Designing a minibinder against an S1 motif domain-containing protein

The target is an S1 motif domain-containing protein from Mesorhizobium.

Target sequence: MAWEIADINIGDEVAITVTVLKLLDDGRASVSIPSYGFPHSIPAPKKSKPGDELQLTGEVTRVDEENRKVTVKAGGLITVDADTIIDWTPVRRKKMSLRDEAD

Starting binder: ESAEELVEKAKESGKPITITEEQAPLLAKEYGAEPISKKYVKEIPKDNVANIYSLGKIDGKNIYVFFDEKTETYKLKVAN

Modelled complex:
Amino acid sequence: MAWEIADINIGDEVAITVTVLKLLDDGRASVSIPSYGFPHSIPAPKKSKPGDELQLTGEVTRVDEENRKVTVKAGGLITVDADTIIDWTPVRRKKMSLRDEAD
Amino acid sequence: ESAEELVEKAKESGKPITITEEQAPLLAKEYGAEPISKKYVKEIPKDNVANIYSLGKIDGKNIYVFFDEKTETYKLKVAN
């Protein structure tokens, strides 16, 4: 992994791996989220089965560097350990362009 | 506020009340939480709501938690 929790900012996009627990009858699946004790549902691909791994992607709303936690908005607010994040897309590049212009 | 206090507050209000992202897991831990399809729940507004959870019943009334994507907040409702 090429990032540190200090690099993650509010507004960035992150992904975690979740595991399908069961399908709901509305095209959603109940999933298990690492480090998070609140159950969660996401839209499921058409052919999902219990035990499948899916990627849950969401926007960072809070970063707690001291406790190494990141809160992610993805149909709910989900707080996970930073080391469970498998992908990170910073939003900062647009802001840096505006900042450069102001200077 | 404790989980029991939040449920009592929602019961007395009769309307969805806003709870924090820390309070939702506390309620789930105290009462249990099961994701449910929104088509089975008529007691809450469904616009901008993807995740609804049943937390069982208190005094014969259903306890629901849902996430309102428009306000980006969790809501707690106790309903018949």
């Amino acid at each position: 992994m090429a990032w540190e929790i200090a690099d993650i900012n509010i507004g960035d996009e992150v992904a975690i791996t979740v595991t399908v627990l069961k399908l709901l009858d509305d095209g959603r699946a109940s999933v298990s989220i690492p480090s998070y004790g609140f159950p969660h549902s996401i839209p499921a691909p058409k052919k999902s089965k219990p035990g499948d791994e899916l990627q849950l992607t969401g926007e960072v709303t809070r970063v707690d560097e001291e406790n190494r936690k990141v809160t992610v908005k993805a149909g709910g607010l989900i707080t996970v350990d930073a080391d469970t994040i498998i992908d990170w897309t910073p939003v900062r590049r647009k802001k840096m362009s505006l900042r450069d212009e102001a200077d | 506020e404790s989980a029991e206090e939040l449920v009592e507050k929602a019961k007395e209000s009769g309307k969805p009340i806003t709870i924090t992202e820390e309070q939702a897991p506390l309620l789930a831990k105290e009462y249990g939480a099961e994701p449910i399809s929104k088509k089975y729940v008529k007691e809450i507004p469904k616009d901008n709501v993807a995740n609804i959870y049943s937390l069982g019943k208190i005094d014969g009334k259903n306890i629901y938690v849902f996430f309102d994507e428009k306000t980006e907040t969790y809501k707690l409702k106790v309903a018949n």

All structures and binding outcomes here are computed predictions, with no experiment behind them.

1. K39R, Y40I, N51Q and Y74H are predicted to make the binder less potent than the starting design, which remains the running best. In the starting binder, Lys39 and Tyr40 hold target Asp25, Asn51 hydrogen-bonds to target Ser41 and Gly75, and Tyr74 lies against target Gly76 and Leu77. The mutant cannot be placed reliably on the target, so no single mutation can be blamed.

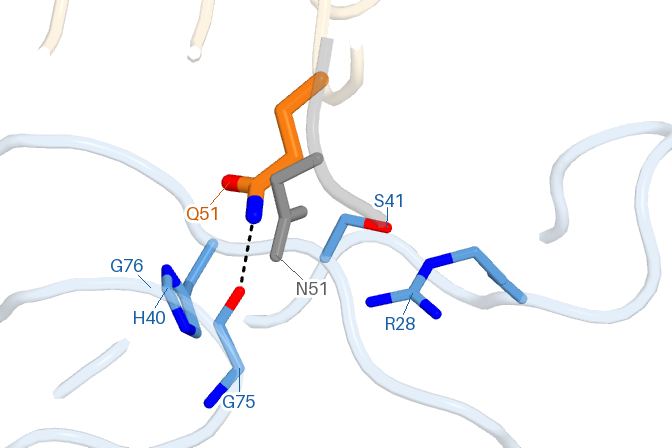
N51Q near target Ser41 and Gly75, with the old side chain gray, the new one orange and target residues blue. In every panel, a dashed line is a polar contact in that particular model; the discussion ignores those that don't recur across predictions.

2. Carrying E21D and K39Y, the modelled complex appears about as stable as the running best. Binder Asp21 adds a salt bridge to target Arg62 and hydrogen bonds to target Tyr36 and Thr79. Binder position 39 trades its salt bridge with target Asp25 for packing against neighbouring Asp26. Gains and losses may cancel, and neither mutation is kept.

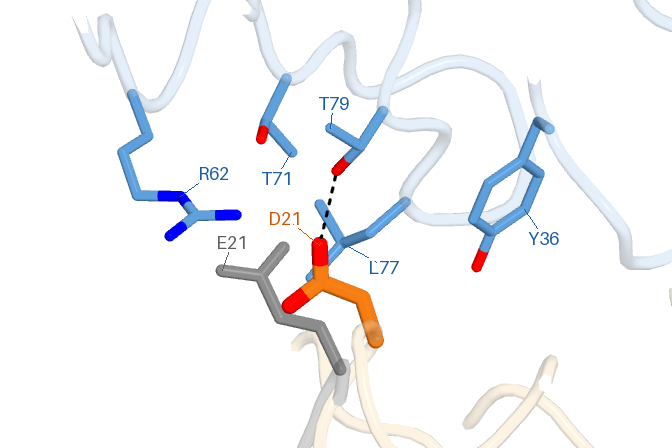
E21D among target Tyr36, Arg62, Leu77 and Thr79.

3. With E21A, predicted binding stays about where it was. Binder Glu21 rests against target Leu77, whereas alanine only grazes it. The long acidic side chain therefore seems to contribute little, and the starting design stays.

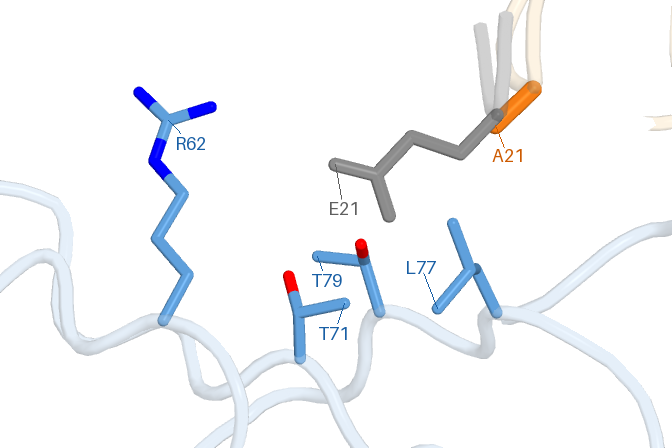
E21A near target Arg62 and Leu77.

4. E22Y, A33V, K38R and E72I are expected to leave the binder about equally potent, and are not kept. Binder Glu22 and Glu72 give up salt bridges to target Arg62 and Lys73. In exchange, binder Val33 reaches target Phe38 and binder Ile72 reaches target Leu77, so nonpolar contact may offset the lost charge pairs.

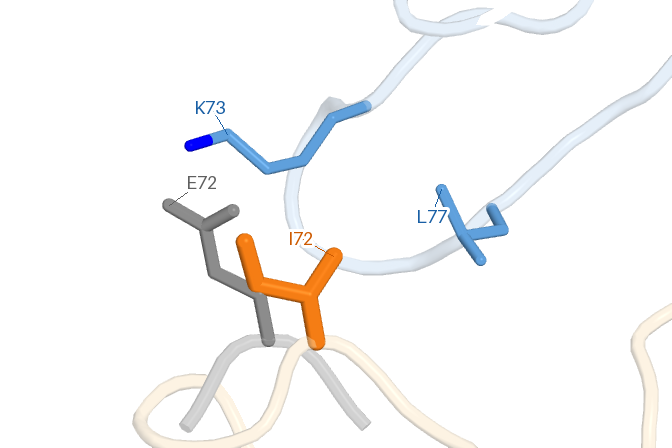
E72I beside target Lys73 and Leu77.

5. Carrying E22P, the computed complex looks about as stable as the running best, which stands. The salt bridge to target Arg62 disappears, while binder Glu21 gains hydrogen bonds to target Tyr36 and Thr79. That bridge seems dispensable, or at least easily compensated.

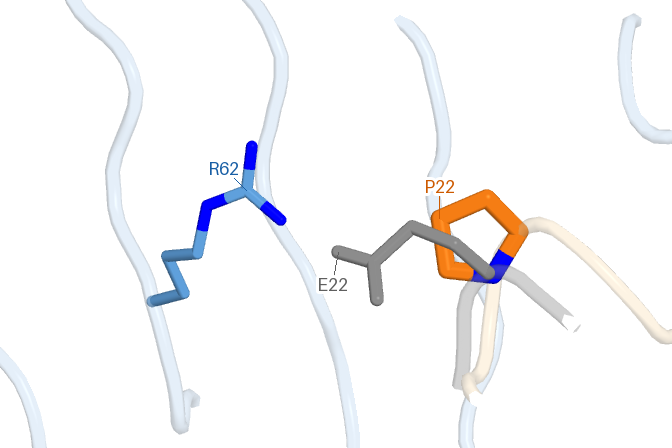
E22P near target Arg62.

6. When it comes to E12N, K38S, K39A and A79V, predicted binding hardly moves, and none is retained. Binder positions 12 and 79 make no lasting target contact, and position 38 only brushes target Asp26. Binder Ala39 loses the salt bridge to target Asp25, again suggesting that this lysine is not essential.

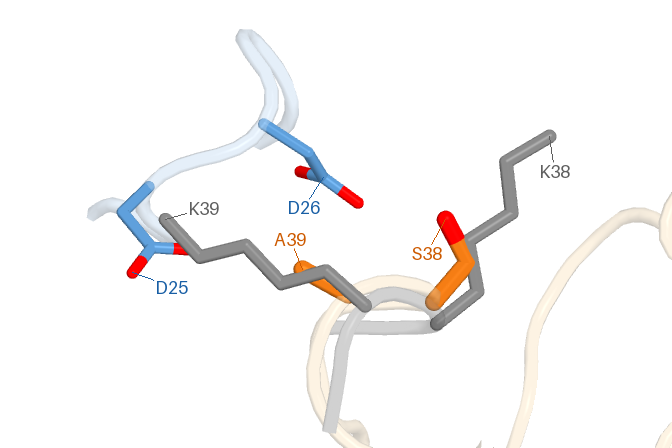
K38S and K39A beside target Asp25 and Asp26.

7. K38E is predicted to leave potency about the same, and is set aside. Binder Lys38 scarcely reaches target Asp26, and the glutamate makes no persistent contact. Reversing a charge near an acidic loop can be costly, but this side chain is probably too peripheral to matter.

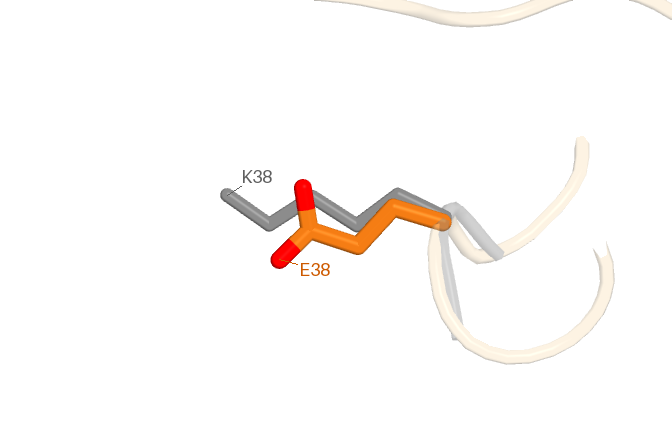
K38E, with no target residue close enough to draw.

8. Carrying A24L and P35T, the modelled complex appears more stable, and this design becomes the running best. Leu24, on the binder's second helix, packs against target Phe38, which alanine hardly reached. Binder Thr35 keeps proline's contact with target Pro39, extends to target His40 and Ser41, and hydrogen-bonds to target Ser30. Either mutation could explain the gain, which comes despite a lost salt bridge between binder Glu34 and target Lys22.

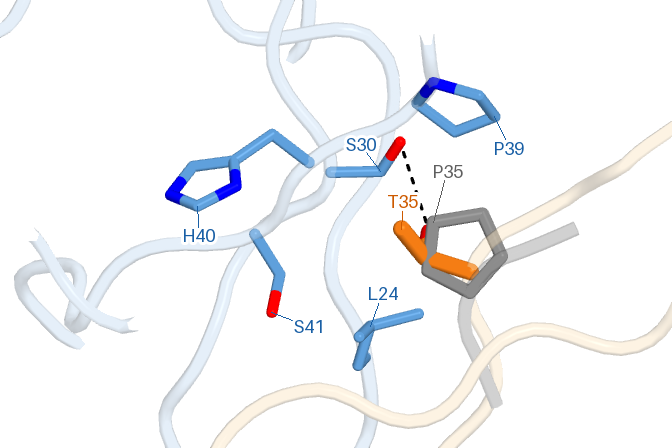
P35T among target Ser30, Pro39, His40 and Ser41.

9. With T35A, A50G, F67S and Y74W, predicted binding gets worse, so all are dropped. Binder Ala35 cannot hydrogen-bond to target Ser30, and binder Gly50 loses a backbone bond to target Arg28. Binder Ser67 replaces aromatic packing across target Gly75, Gly76 and Leu77 with a hydrogen bond, while binder Trp74 adds contact with target His40. Lost packing is a plausible cause, but the effects cannot be separated.

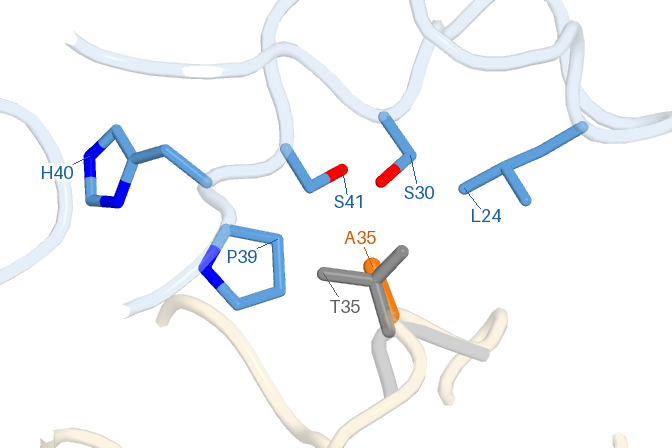
T35A near target Ser30, Pro39 and His40.

10. E21D and E72D are predicted to make the binder more potent, and both are carried forward. Like the glutamates before them, binder Asp21 lies against target Leu77 and binder Asp72 pairs with target Lys73. Elsewhere, binder Tyr53 regains a hydrogen bond to target Pro39, and binder Ala50 loses its bond to target Arg28. Shorter side chains have less freedom to lose on binding, but the contacts do not clearly explain the gain.

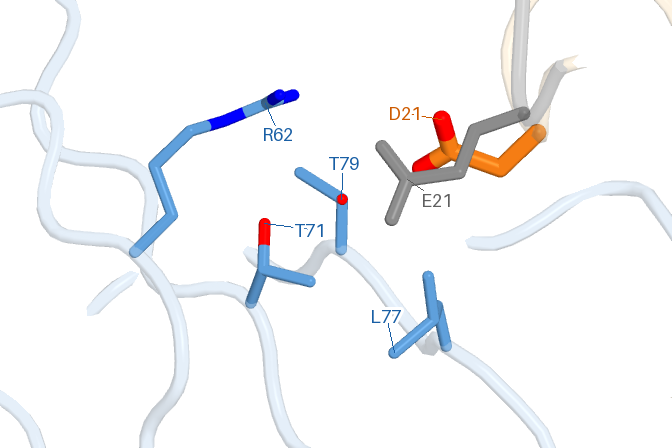
E21D near target Arg62, Leu77 and Thr79.

11. Carrying K39D and N51Y, the modelled complex appears far less stable than the running best, and the pair is discarded. Binder Asp39 loses lysine's hold on target Asp25 and puts negative charge near an acidic loop. Binder Tyr51 reaches target Arg28 but forfeits asparagine's hydrogen bonds to target Ser41 and Gly75. Since losing the lysine was tolerated earlier, charge repulsion or the missing asparagine is the likelier cause.

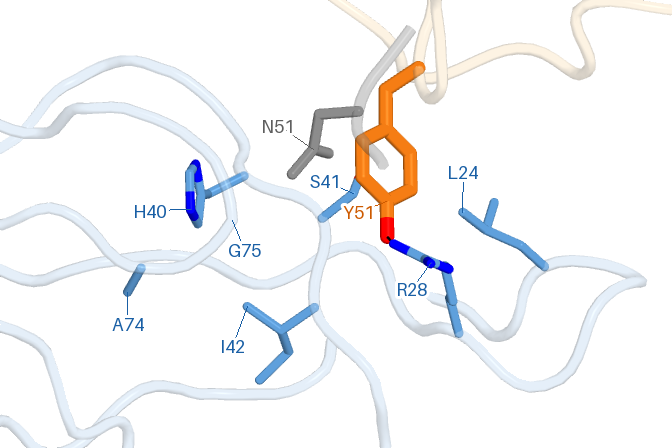
N51Y among target Arg28, Ser41 and Gly75.

12. With Y53F, predicted binding gets better, giving a new running best. Removing the hydroxyl from this binder strand residue sacrifices a hydrogen bond to the backbone of target Pro39, but the ring now meets target His40 as well as Phe38 and Pro39. This patch seems to prefer a plain ring, perhaps because the bond did not repay the cost of stripping water from the hydroxyl.

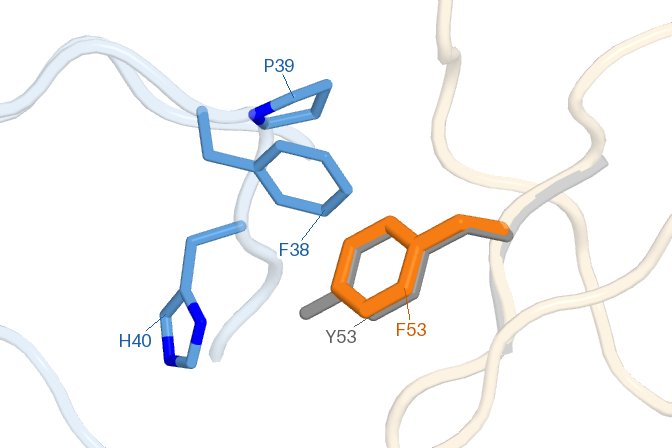
Y53F against target Phe38, Pro39 and His40.

13. A33R and K39Q are expected to render the binder far less potent, and are rejected. Binder Arg33 keeps alanine's packing against target Phe38 and Pro39 and adds a hydrogen bond to target Gly37, while binder Gln39 largely lets go of target Asp25. Meanwhile, binder Thr35 loses its contacts with target Ser30, Pro39 and His40. The bulky arginine may displace the loop, although it is not tested alone.

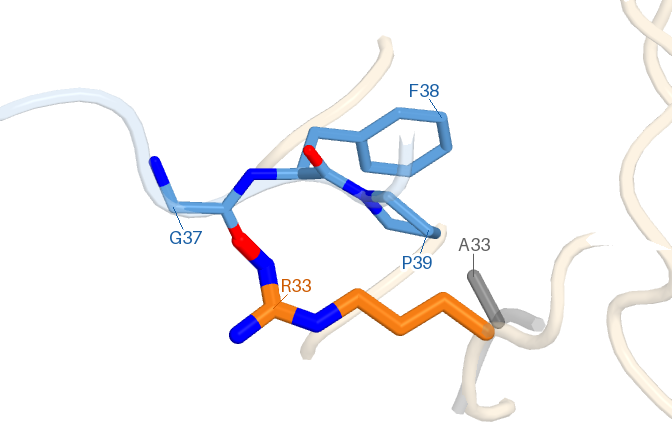
A33R beside target Gly37, Phe38 and Pro39.

14. Carrying A28I, the computed complex appears less stable than the running best, so alanine stays. Either side chain touches target Phe38, but with isoleucine, binder Leu24 and Ala33 lose that ring as binder Pro25 gains it. The branched residue probably disturbs a cluster that already fits.

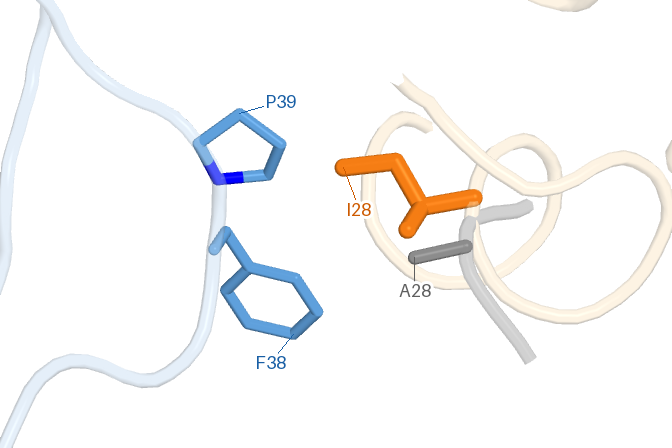
A28I beside target Phe38 and Pro39.

15. As for A28Y, A33V, S37K and K39S, predicted binding gets worse, and none is kept. Binder Tyr28 touches target Phe38 while binder positions 24 and 33 lose it, echoing the previous trial. Binder Lys37 gives up serine's hydrogen bonds to target Asp25 and Asp26, though binder Ser39 bonds to the former. Either region could be responsible.

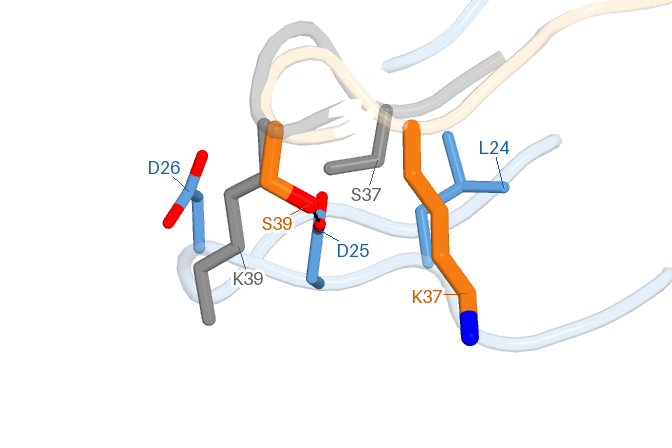
S37K and K39S near target Leu24, Asp25 and Asp26.

16. E12D, P16A, I36V and Y40R are predicted to make the binder more potent, and all enter the running best. Binder Arg40 forms a salt bridge with target Asp25 in place of tyrosine's hydrogen bond and packing, and the binder backbone gains bonds to target Asp26 and Arg28. The other mutated residues make little or no target contact, so the arginine is the likeliest contributor, though it is not isolated.

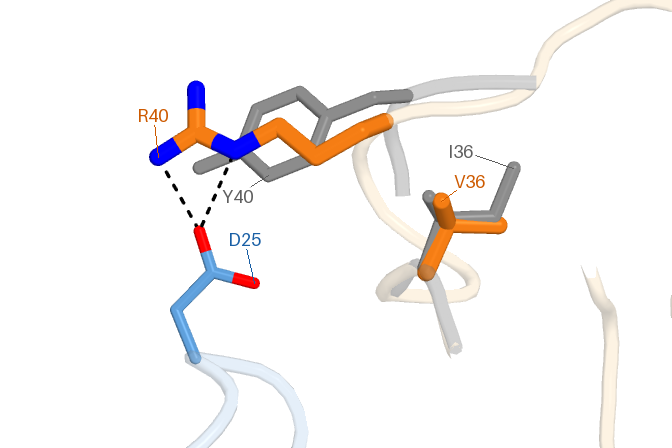
Y40R and I36V near target Asp25.

17. Carrying Y74W, the modelled complex appears far less stable than the running best, so tyrosine stays. Binder Trp74 preserves the contacts with target Gly76 and Leu77 and also reaches target His40. However, binder Thr35 comes away from target Pro39 and His40, and binder Lys38 loses its backbone bond to target Asp26. The larger ring may shift how the binder sits, and may also contribute to the setback in trial 9.

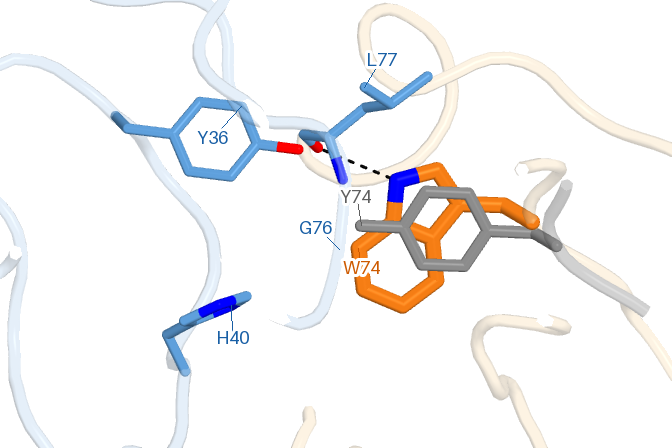
Y74W among target His40, Gly76 and Leu77.

The best design overall comes from trial 16 and is predicted to bind far better than the start, with a confidently modelled interface. It carries E12D, P16A, E21D, A24L, P35T, I36V, Y40R, Y53F and E72D.

Final binder: ESAEELVEKAKDSGKAITITDEQLPLLAKEYGAETVSKKRVKEIPKDNVANIFSLGKIDGKNIYVFFDEKTDTYKLKVAN

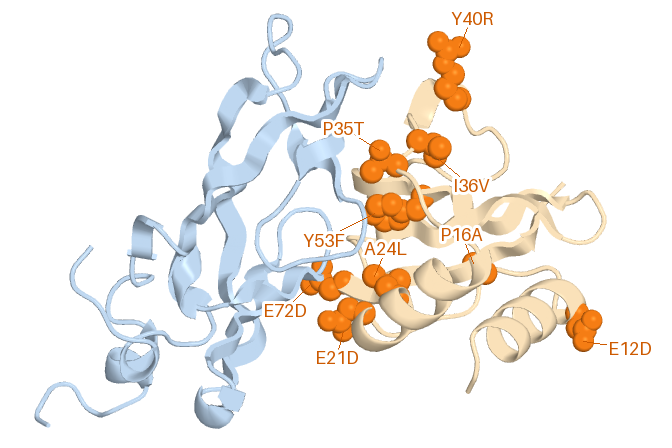
The final complex, with the target pale blue, the binder pale orange and side chains that differ from the start as orange spheres.

The predictions favor closely fitted nonpolar side chains around target Phe38, Pro39 and His40: binder Leu24 and Phe53, with small alanines at 28 and 33. Of the retained mutations, only Y53F shows its benefit in isolation. Along target Gly75 to Leu77, the favored designs keep the aromatic rings of binder Phe67 and Tyr74. They also use compact hydrogen-bonding residues, binder Thr35 for target Ser30 and binder Asn51 for target Ser41 and Gly75. Complementary charges complete the interface, with binder Asp21, Arg40 and Asp72 facing target Arg62, Asp25 and Lys73, respectively.

Binder positions 22 and 38 appear tolerant. The predictions argue against extra bulk at binder position 28 and tryptophan at 74. Less certainly, because these mutations came in groups, they also disfavor arginine at 33, an acid at 39 and replacing Asn51. Against this target, a larger side chain that adds a contact often costs other residues theirs.